# An antibody Fv against ribosomal protein uS15

Target, small ribosomal subunit protein uS15: MSLDTTEKQQLINANQTHGTDTGSVEVQVAMLSERITKLSSHLQENKHDFSSRQGLLKMIGRRKRLLSYVRGKSEQRYNGLITKLGIRG

Starting Fv: VH: EVQLVQSGAELKKPGESLKISCKASGYISTYSYFVWVRQMPGEGLEWMGSIYLGDLKTRYSLSFEGRVTFSVDKSTTTAYLQWSSLKVSDSAIYYCARQNLGSIGLNGDIPWGQGTLVTVSS VL: DIVMTQSPSSLSASVGDRVTITCRASQSLLLGVNWYQQKPGKAPKVLIYAASNLQSGIPSRFSGSGSGSHFTLTISSLQPEDFATYYCQEGLLMVNTTFGQGTKVEIK

Predicted complex (target, then binder):
Amino acid sequence: MSLDTTEKQQLINANQTHGTDTGSVEVQVAMLSERITKLSSHLQENKHDFSSRQGLLKMIGRRKRLLSYVRGKSEQRYNGLITKLGIRG
Amino acid sequence: EVQLVQSGAELKKPGESLKISCKASGYISTYSYFVWVRQMPGEGLEWMGSIYLGDLKTRYSLSFEGRVTFSVDKSTTTAYLQWSSLKVSDSAIYYCARQNLGSIGLNGDIPWGQGTLVTVSS
Amino acid sequence: DIVMTQSPSSLSASVGDRVTITCRASQSLLLGVNWYQQKPGKAPKVLIYAASNLQSGIPSRFSGSGSGSHFTLTISSLQPEDFATYYCQEGLLMVNTTFGQGTKVEIK
């Protein structure tokens, strides 16, 4: 359930912000969101893959923590990020 | 607010086919899974399976694989649950629910339909 | 599959009582459980998501706690509208094939 090099670069380019640790967090959230989607699709086909289930749960938890961090720094950045990534709706 | 509206109660005979619907009102993210849940009279909730809106792939529990078919009409955002040949033991309430993978762990926005009562009797 | 076991299966209580329901998972759950309320003839409704987060619009008398494989739902002061059946389930509804068996809360 990994992203290929092209997918990674596209996510980095789309989510980079200038000159702060916060740009790295936005990129991490975007990468996690794509990995969560891919792993969820995998589990639809492979319901008995319990290690991938655990991996999915861990990624969801990590994304929540990173989003909490972003929100604590700036509500505006948080809202922009969840909108840009299609996390709401 | 997303609402799921299910089709009305059904009274059927064994061997008949049936297709029930679950229509989403409001915006539905492509990261959405529609999930079907059965509740037998006086019993708990039983997961039947899911269909992913993004690629229309389905997953069925072993109890239901080969017995039902899930589908989605993306243009109307309507999920369907279908039997080719009903049994008396299919008499139950059938719920649909939607989970948005994009918001999972971030909020508890999991709308449920009102349920469709299916009664199968000879 | 992950097995979810609730305790108790039923209980009798009076308005104003503090009620505690437990849910054990057969494996550790990083995301925790959702708690649902279901009244007769109605669809389930989310009360608590990801173990301890109160869903928007749910009264604050409902709270959740726990981590790993052991979770609790607490109703601090039972109200007449809280007589219902309560279910736990891992927060990945599209993957987990098992809900808890339910806990029916009845009027004493």

The site covered a helical face of the target, from S33 to L67, and its C-terminal tail, L85 to G89. Binder residues are labelled VH or VL and numbered sequentially along each chain. All structures and binding effects here were computed, and none was measured. Each mutant was built on and compared with the baseline, the best design up to that point.

## The VH loops

The first mutant changed Y to T at VH position 31, in CDR-H1, where the ring had rested on target T37. This was predicted to be neutral and was not kept. Threonine only grazed T37, suggesting that this packing contributed little.

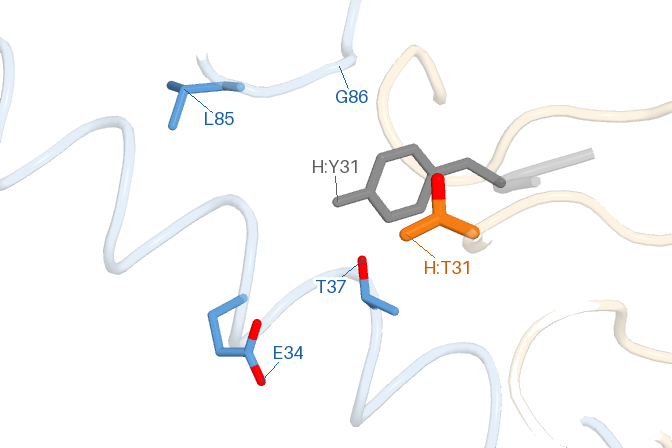
VH Y31 to T near target E34 and T37, with the old side chain gray, the new one orange and target residues blue. In every panel, a dashed line is a polar contact in that particular model; the text follows the consensus of the predictions, so the two can differ.

Next came Y to D at VH position 27, which had lain against target G89. The mutant scored level with the baseline, which stood. Aspartate made no lasting contact, so the ring appeared dispensable.

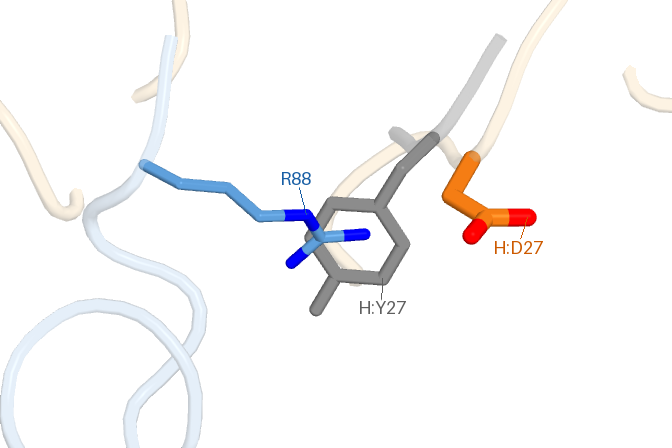
VH Y27 to D near target R88, with the old binder laid onto the new pose.

One mutant combined D to N at VH position 55, L to T at VH position 106 and V to A at VL position 95. Only VH L106 had made steady contact, against target K64 and L67. The set was predicted to impair binding and was discarded. No reliable binding pose emerged. Losing leucine's nonpolar surface was a plausible cause, but was not tested alone.

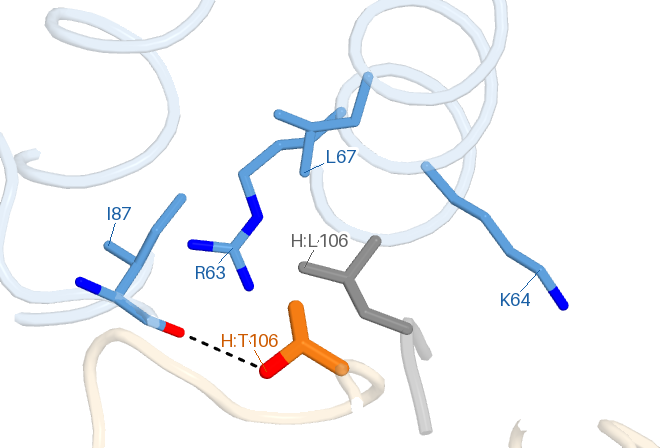
VH L106 to T beside target R63, K64, L67 and I87.

In CDR-H3, G to M at VH position 102 replaced a residue that had just brushed target R63 and I87. The modelled interface improved, and this became the baseline. Methionine packed against target S33, L85 and I87 while its backbone hydrogen-bonded to R63, and VH L106 also settled against R63. The flexible, nonpolar side chain probably filled space that glycine had left between helix and tail.

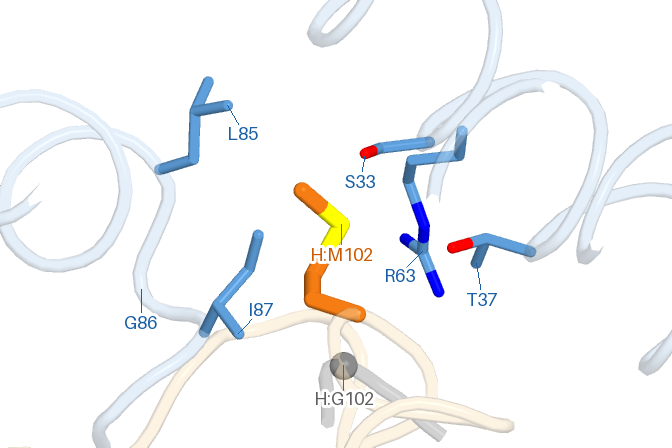
VH G102 to M among target S33, R63, L85 and I87.

The following mutant changed VH at three sites: Y to F at position 27, Y to K at position 52 and N to S at position 100. VH Y27 had leaned on target G89, VH Y52 had skimmed T37 and S41, and VH N100 had hydrogen-bonded to the G86 backbone. It scored below the baseline and was dropped. Phenylalanine lay on target G86, lysine grazed S41, and serine lost the hydrogen bond. That loss may have mattered, although contacts also shifted around target Q44 and no mutation was isolated.

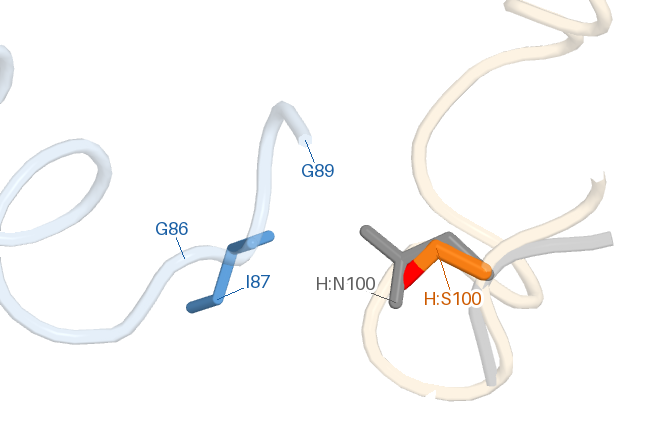
VH N100 to S beside target G86, I87 and G89.

## CDR-H3 and the neighboring loops

M to P at VH position 102 was combined with L to V at position 106 and G to A at position 108. VH M102 had bridged helix and tail, VH L106 had covered target R63, K64, L67 and I87, and VH G108 had lacked a steady partner. The combination was predicted to be strongly deleterious and was rejected. The model could not place it confidently. Proline restricts the backbone and valine has less reach than leucine, so either might have disrupted the packing.

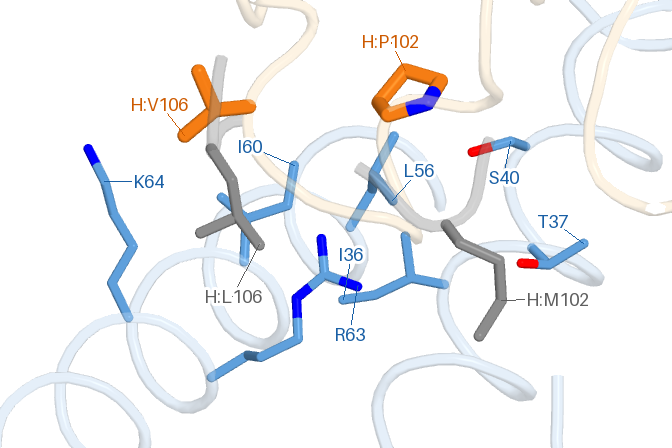
VH M102 to P and L106 to V near target I36, I60, R63 and K64, with the mutant laid onto the earlier design's pose.

VH position 31 was then changed from Y to L. In this baseline, the tyrosine hydrogen-bonded to target E34 and packed against E34 and T37. The modelled interface deteriorated, so tyrosine stayed. Leucine, lacking a hydroxyl, only brushed E34. Threonine may have been tolerated earlier because the starting design had no such bond to lose.

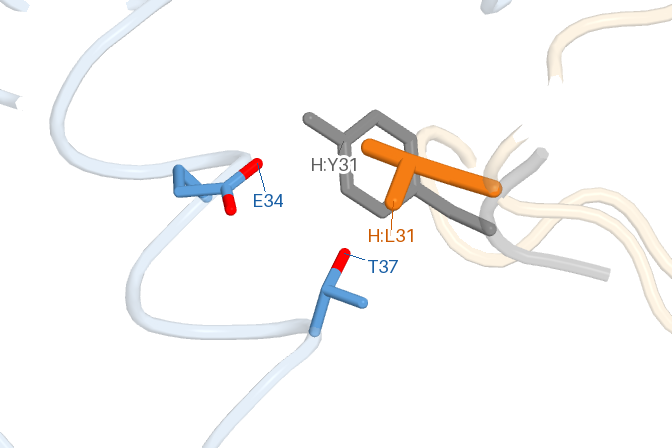
VH Y31 to L beside target E34 and T37.

Y to E at VH position 27 again removed the ring from target G89. Predicted binding was essentially unchanged, and the baseline stood. Glutamate hardly reached G89, while VL N53 gained a hydrogen bond to target K64. Like aspartate, it suggested a permissive position.

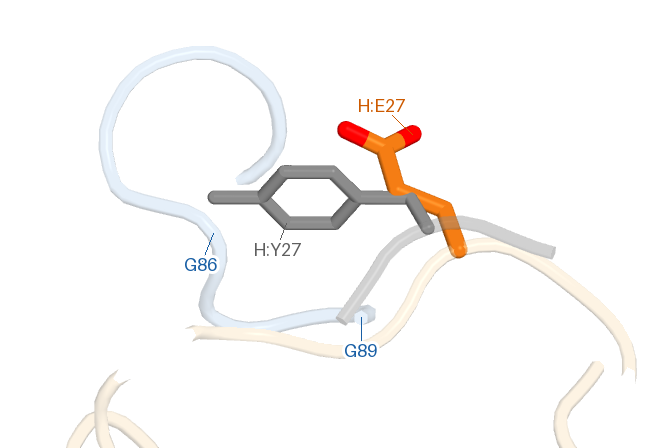
VH Y27 to E near target G86 and G89.

N to D at VH position 107 altered a residue in glancing contact with target I87. It was predicted to be neutral and was not adopted. Aspartate grazed target R88 without forming a salt bridge, and the bond from VL N53 to target K64 reappeared. The charge seemed too peripheral to matter.

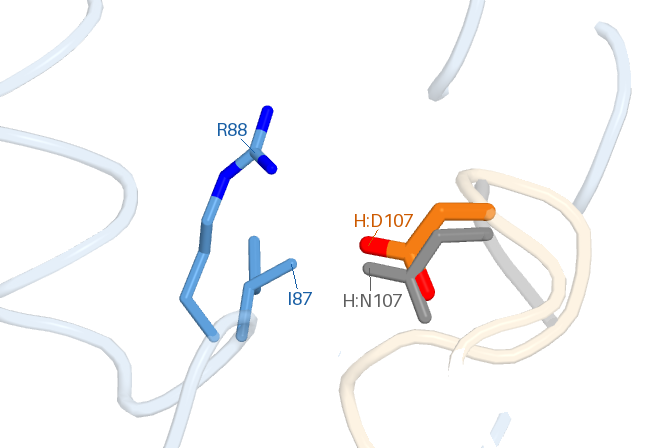
VH N107 to D near target I87 and R88.

L to I at VH position 101 reshaped a side chain that had rested on target T37 and S40. The mutant scored about the same, and leucine was retained. Isoleucine kept only the S40 contact, while VH M102 traded target L85 for G86 and new hydrogen bonds formed elsewhere. Gains and losses may have cancelled.

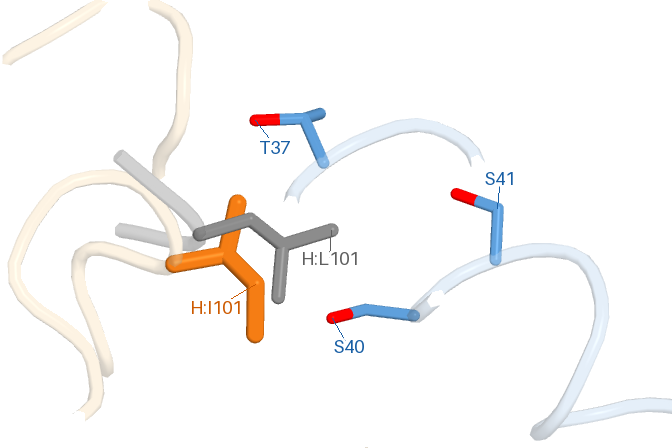
VH L101 to I beside target T37, S40 and S41.

G to T at VH position 105 added a side chain where the loop had skimmed target I60 and K64. This was predicted to impair binding severely and was discarded. No dependable pose was found. Threonine may have crowded the helix or prevented a backbone turn that needed glycine.

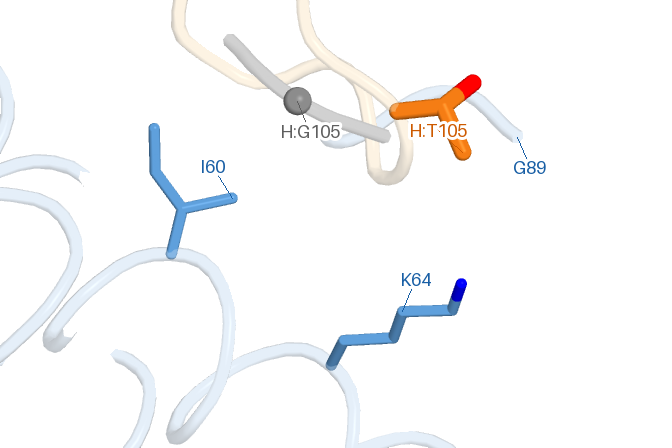
VH G105 to T near target I60 and K64.

Another mutant combined F to L at VH position 34, G to A at VH position 108 and M to L at VL position 94. None of these residues had touched the target steadily. It scored above the baseline and replaced it. The new residues made no steady contacts either, but VL L93 and V95 engaged target Q44 as VH Y33 and R59 released it, and VL Q27 hydrogen-bonded to target H48. The effect was probably indirect, through loop positioning, and could not be assigned to one mutation.

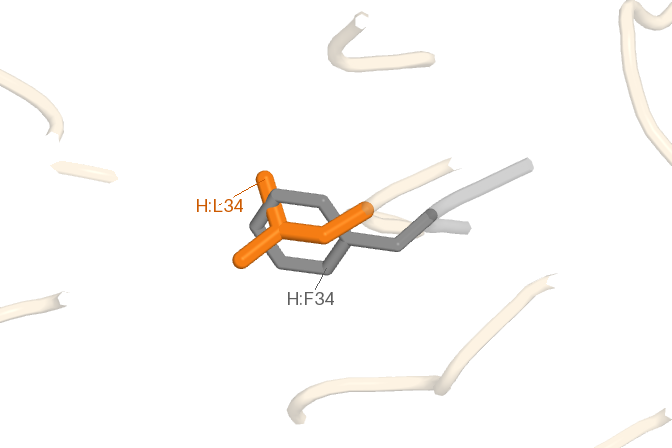
VH F34 to L, with no target residue close enough to be drawn.

I to L at VH position 104 changed a residue that had packed against target I36 and bonded through its backbone to R63. The modelled interface deteriorated sharply, so isoleucine stayed. Leucine kept the bond but lay against target I60 instead, and contacts with H48 and G89 disappeared elsewhere. Since the two residues are isomers, shape was the likely reason.

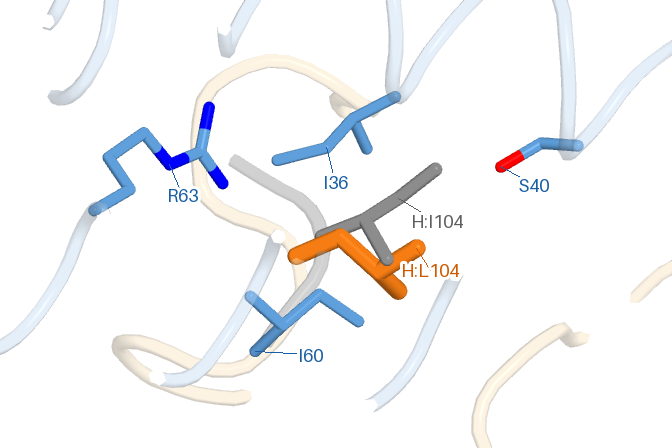
VH I104 to L among target I36, S40, I60 and R63.

## CDR-L1

L to E at VL position 30 replaced a side chain that had packed against target F50 and R53. The mutation was predicted to be highly deleterious and was rejected. The mutant had no convincing pose. Despite the nearby arginine, a carboxylate was probably a poor substitute for nonpolar contact with the F50 ring.

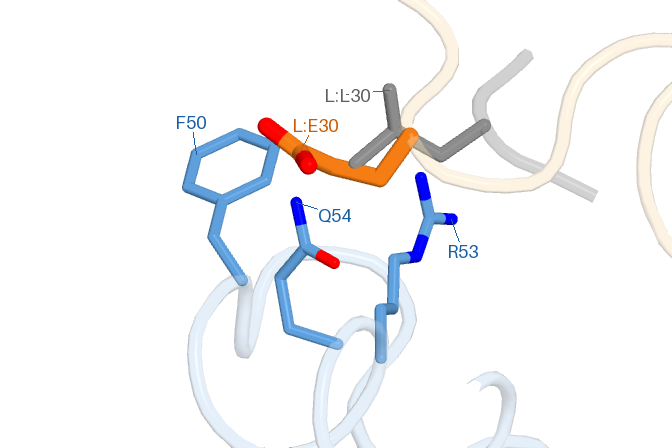
VL L30 to E beside target F50, R53 and Q54.

L to F at VL position 31 enlarged a residue that, in this baseline, only grazed target R53 and L56. It was predicted to improve binding and was kept. The ring packed against target L43, R53, L56 and L57, and VL L30 also reached L43. Phenylalanine apparently covered a hydrophobic patch that leucine had underfilled.

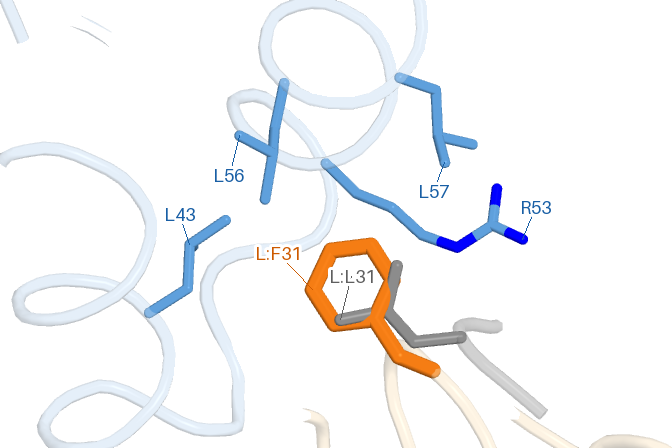
VL L31 to F among target L43, R53, L56 and L57.

## The whole interface

The best design scored far above the start and had a confidently modelled interface. It carried L34, M102 and A108 in VH, and F31 and L94 in VL.

Final Fv: VH: EVQLVQSGAELKKPGESLKISCKASGYISTYSYLVWVRQMPGEGLEWMGSIYLGDLKTRYSLSFEGRVTFSVDKSTTTAYLQWSSLKVSDSAIYYCARQNLMSIGLNADIPWGQGTLVTVSS VL: DIVMTQSPSSLSASVGDRVTITCRASQSLLFGVNWYQQKPGKAPKVLIYAASNLQSGIPSRFSGSGSGSHFTLTISSLQPEDFATYYCQEGLLLVNTTFGQGTKVEIK

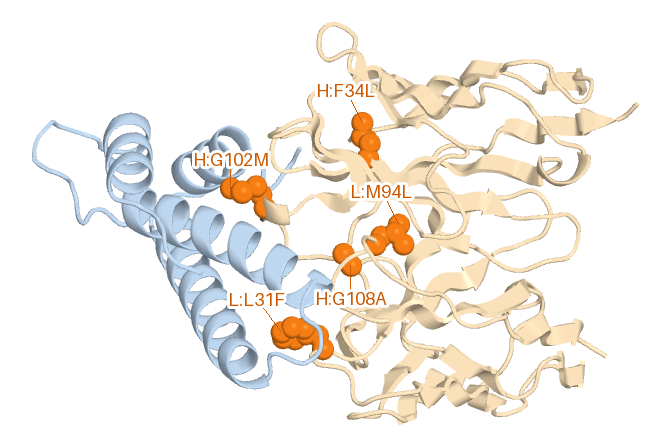
The final complex, with the target pale blue, the binder pale orange and side chains that differ from the start as orange spheres.

The predictions favored nonpolar packing in two regions. In CDR-H3, this meant methionine at VH 102 against target S33, L85 and I87, isoleucine at VH 104 against I36, and probably leucine at VH 106 against K64 and L67. In CDR-L1, it meant leucine at VL 30 against target F50 and an aromatic ring at VL 31 over L43, L56 and L57.

Polar contacts completed the model. VH Y31 bonded to target E34, VH R98 and N100 to the tail's backbone, and the CDR-L3 backbone to Q44. VH R59 and VL E90 formed salt bridges with target E45 and K47, respectively, though neither was mutated.

VH 27, 101 and 107 tolerated the single mutations tried. The predictions argued against leucine at VH 31 or 104, threonine in place of VH G105, and an acidic side chain at VL 30.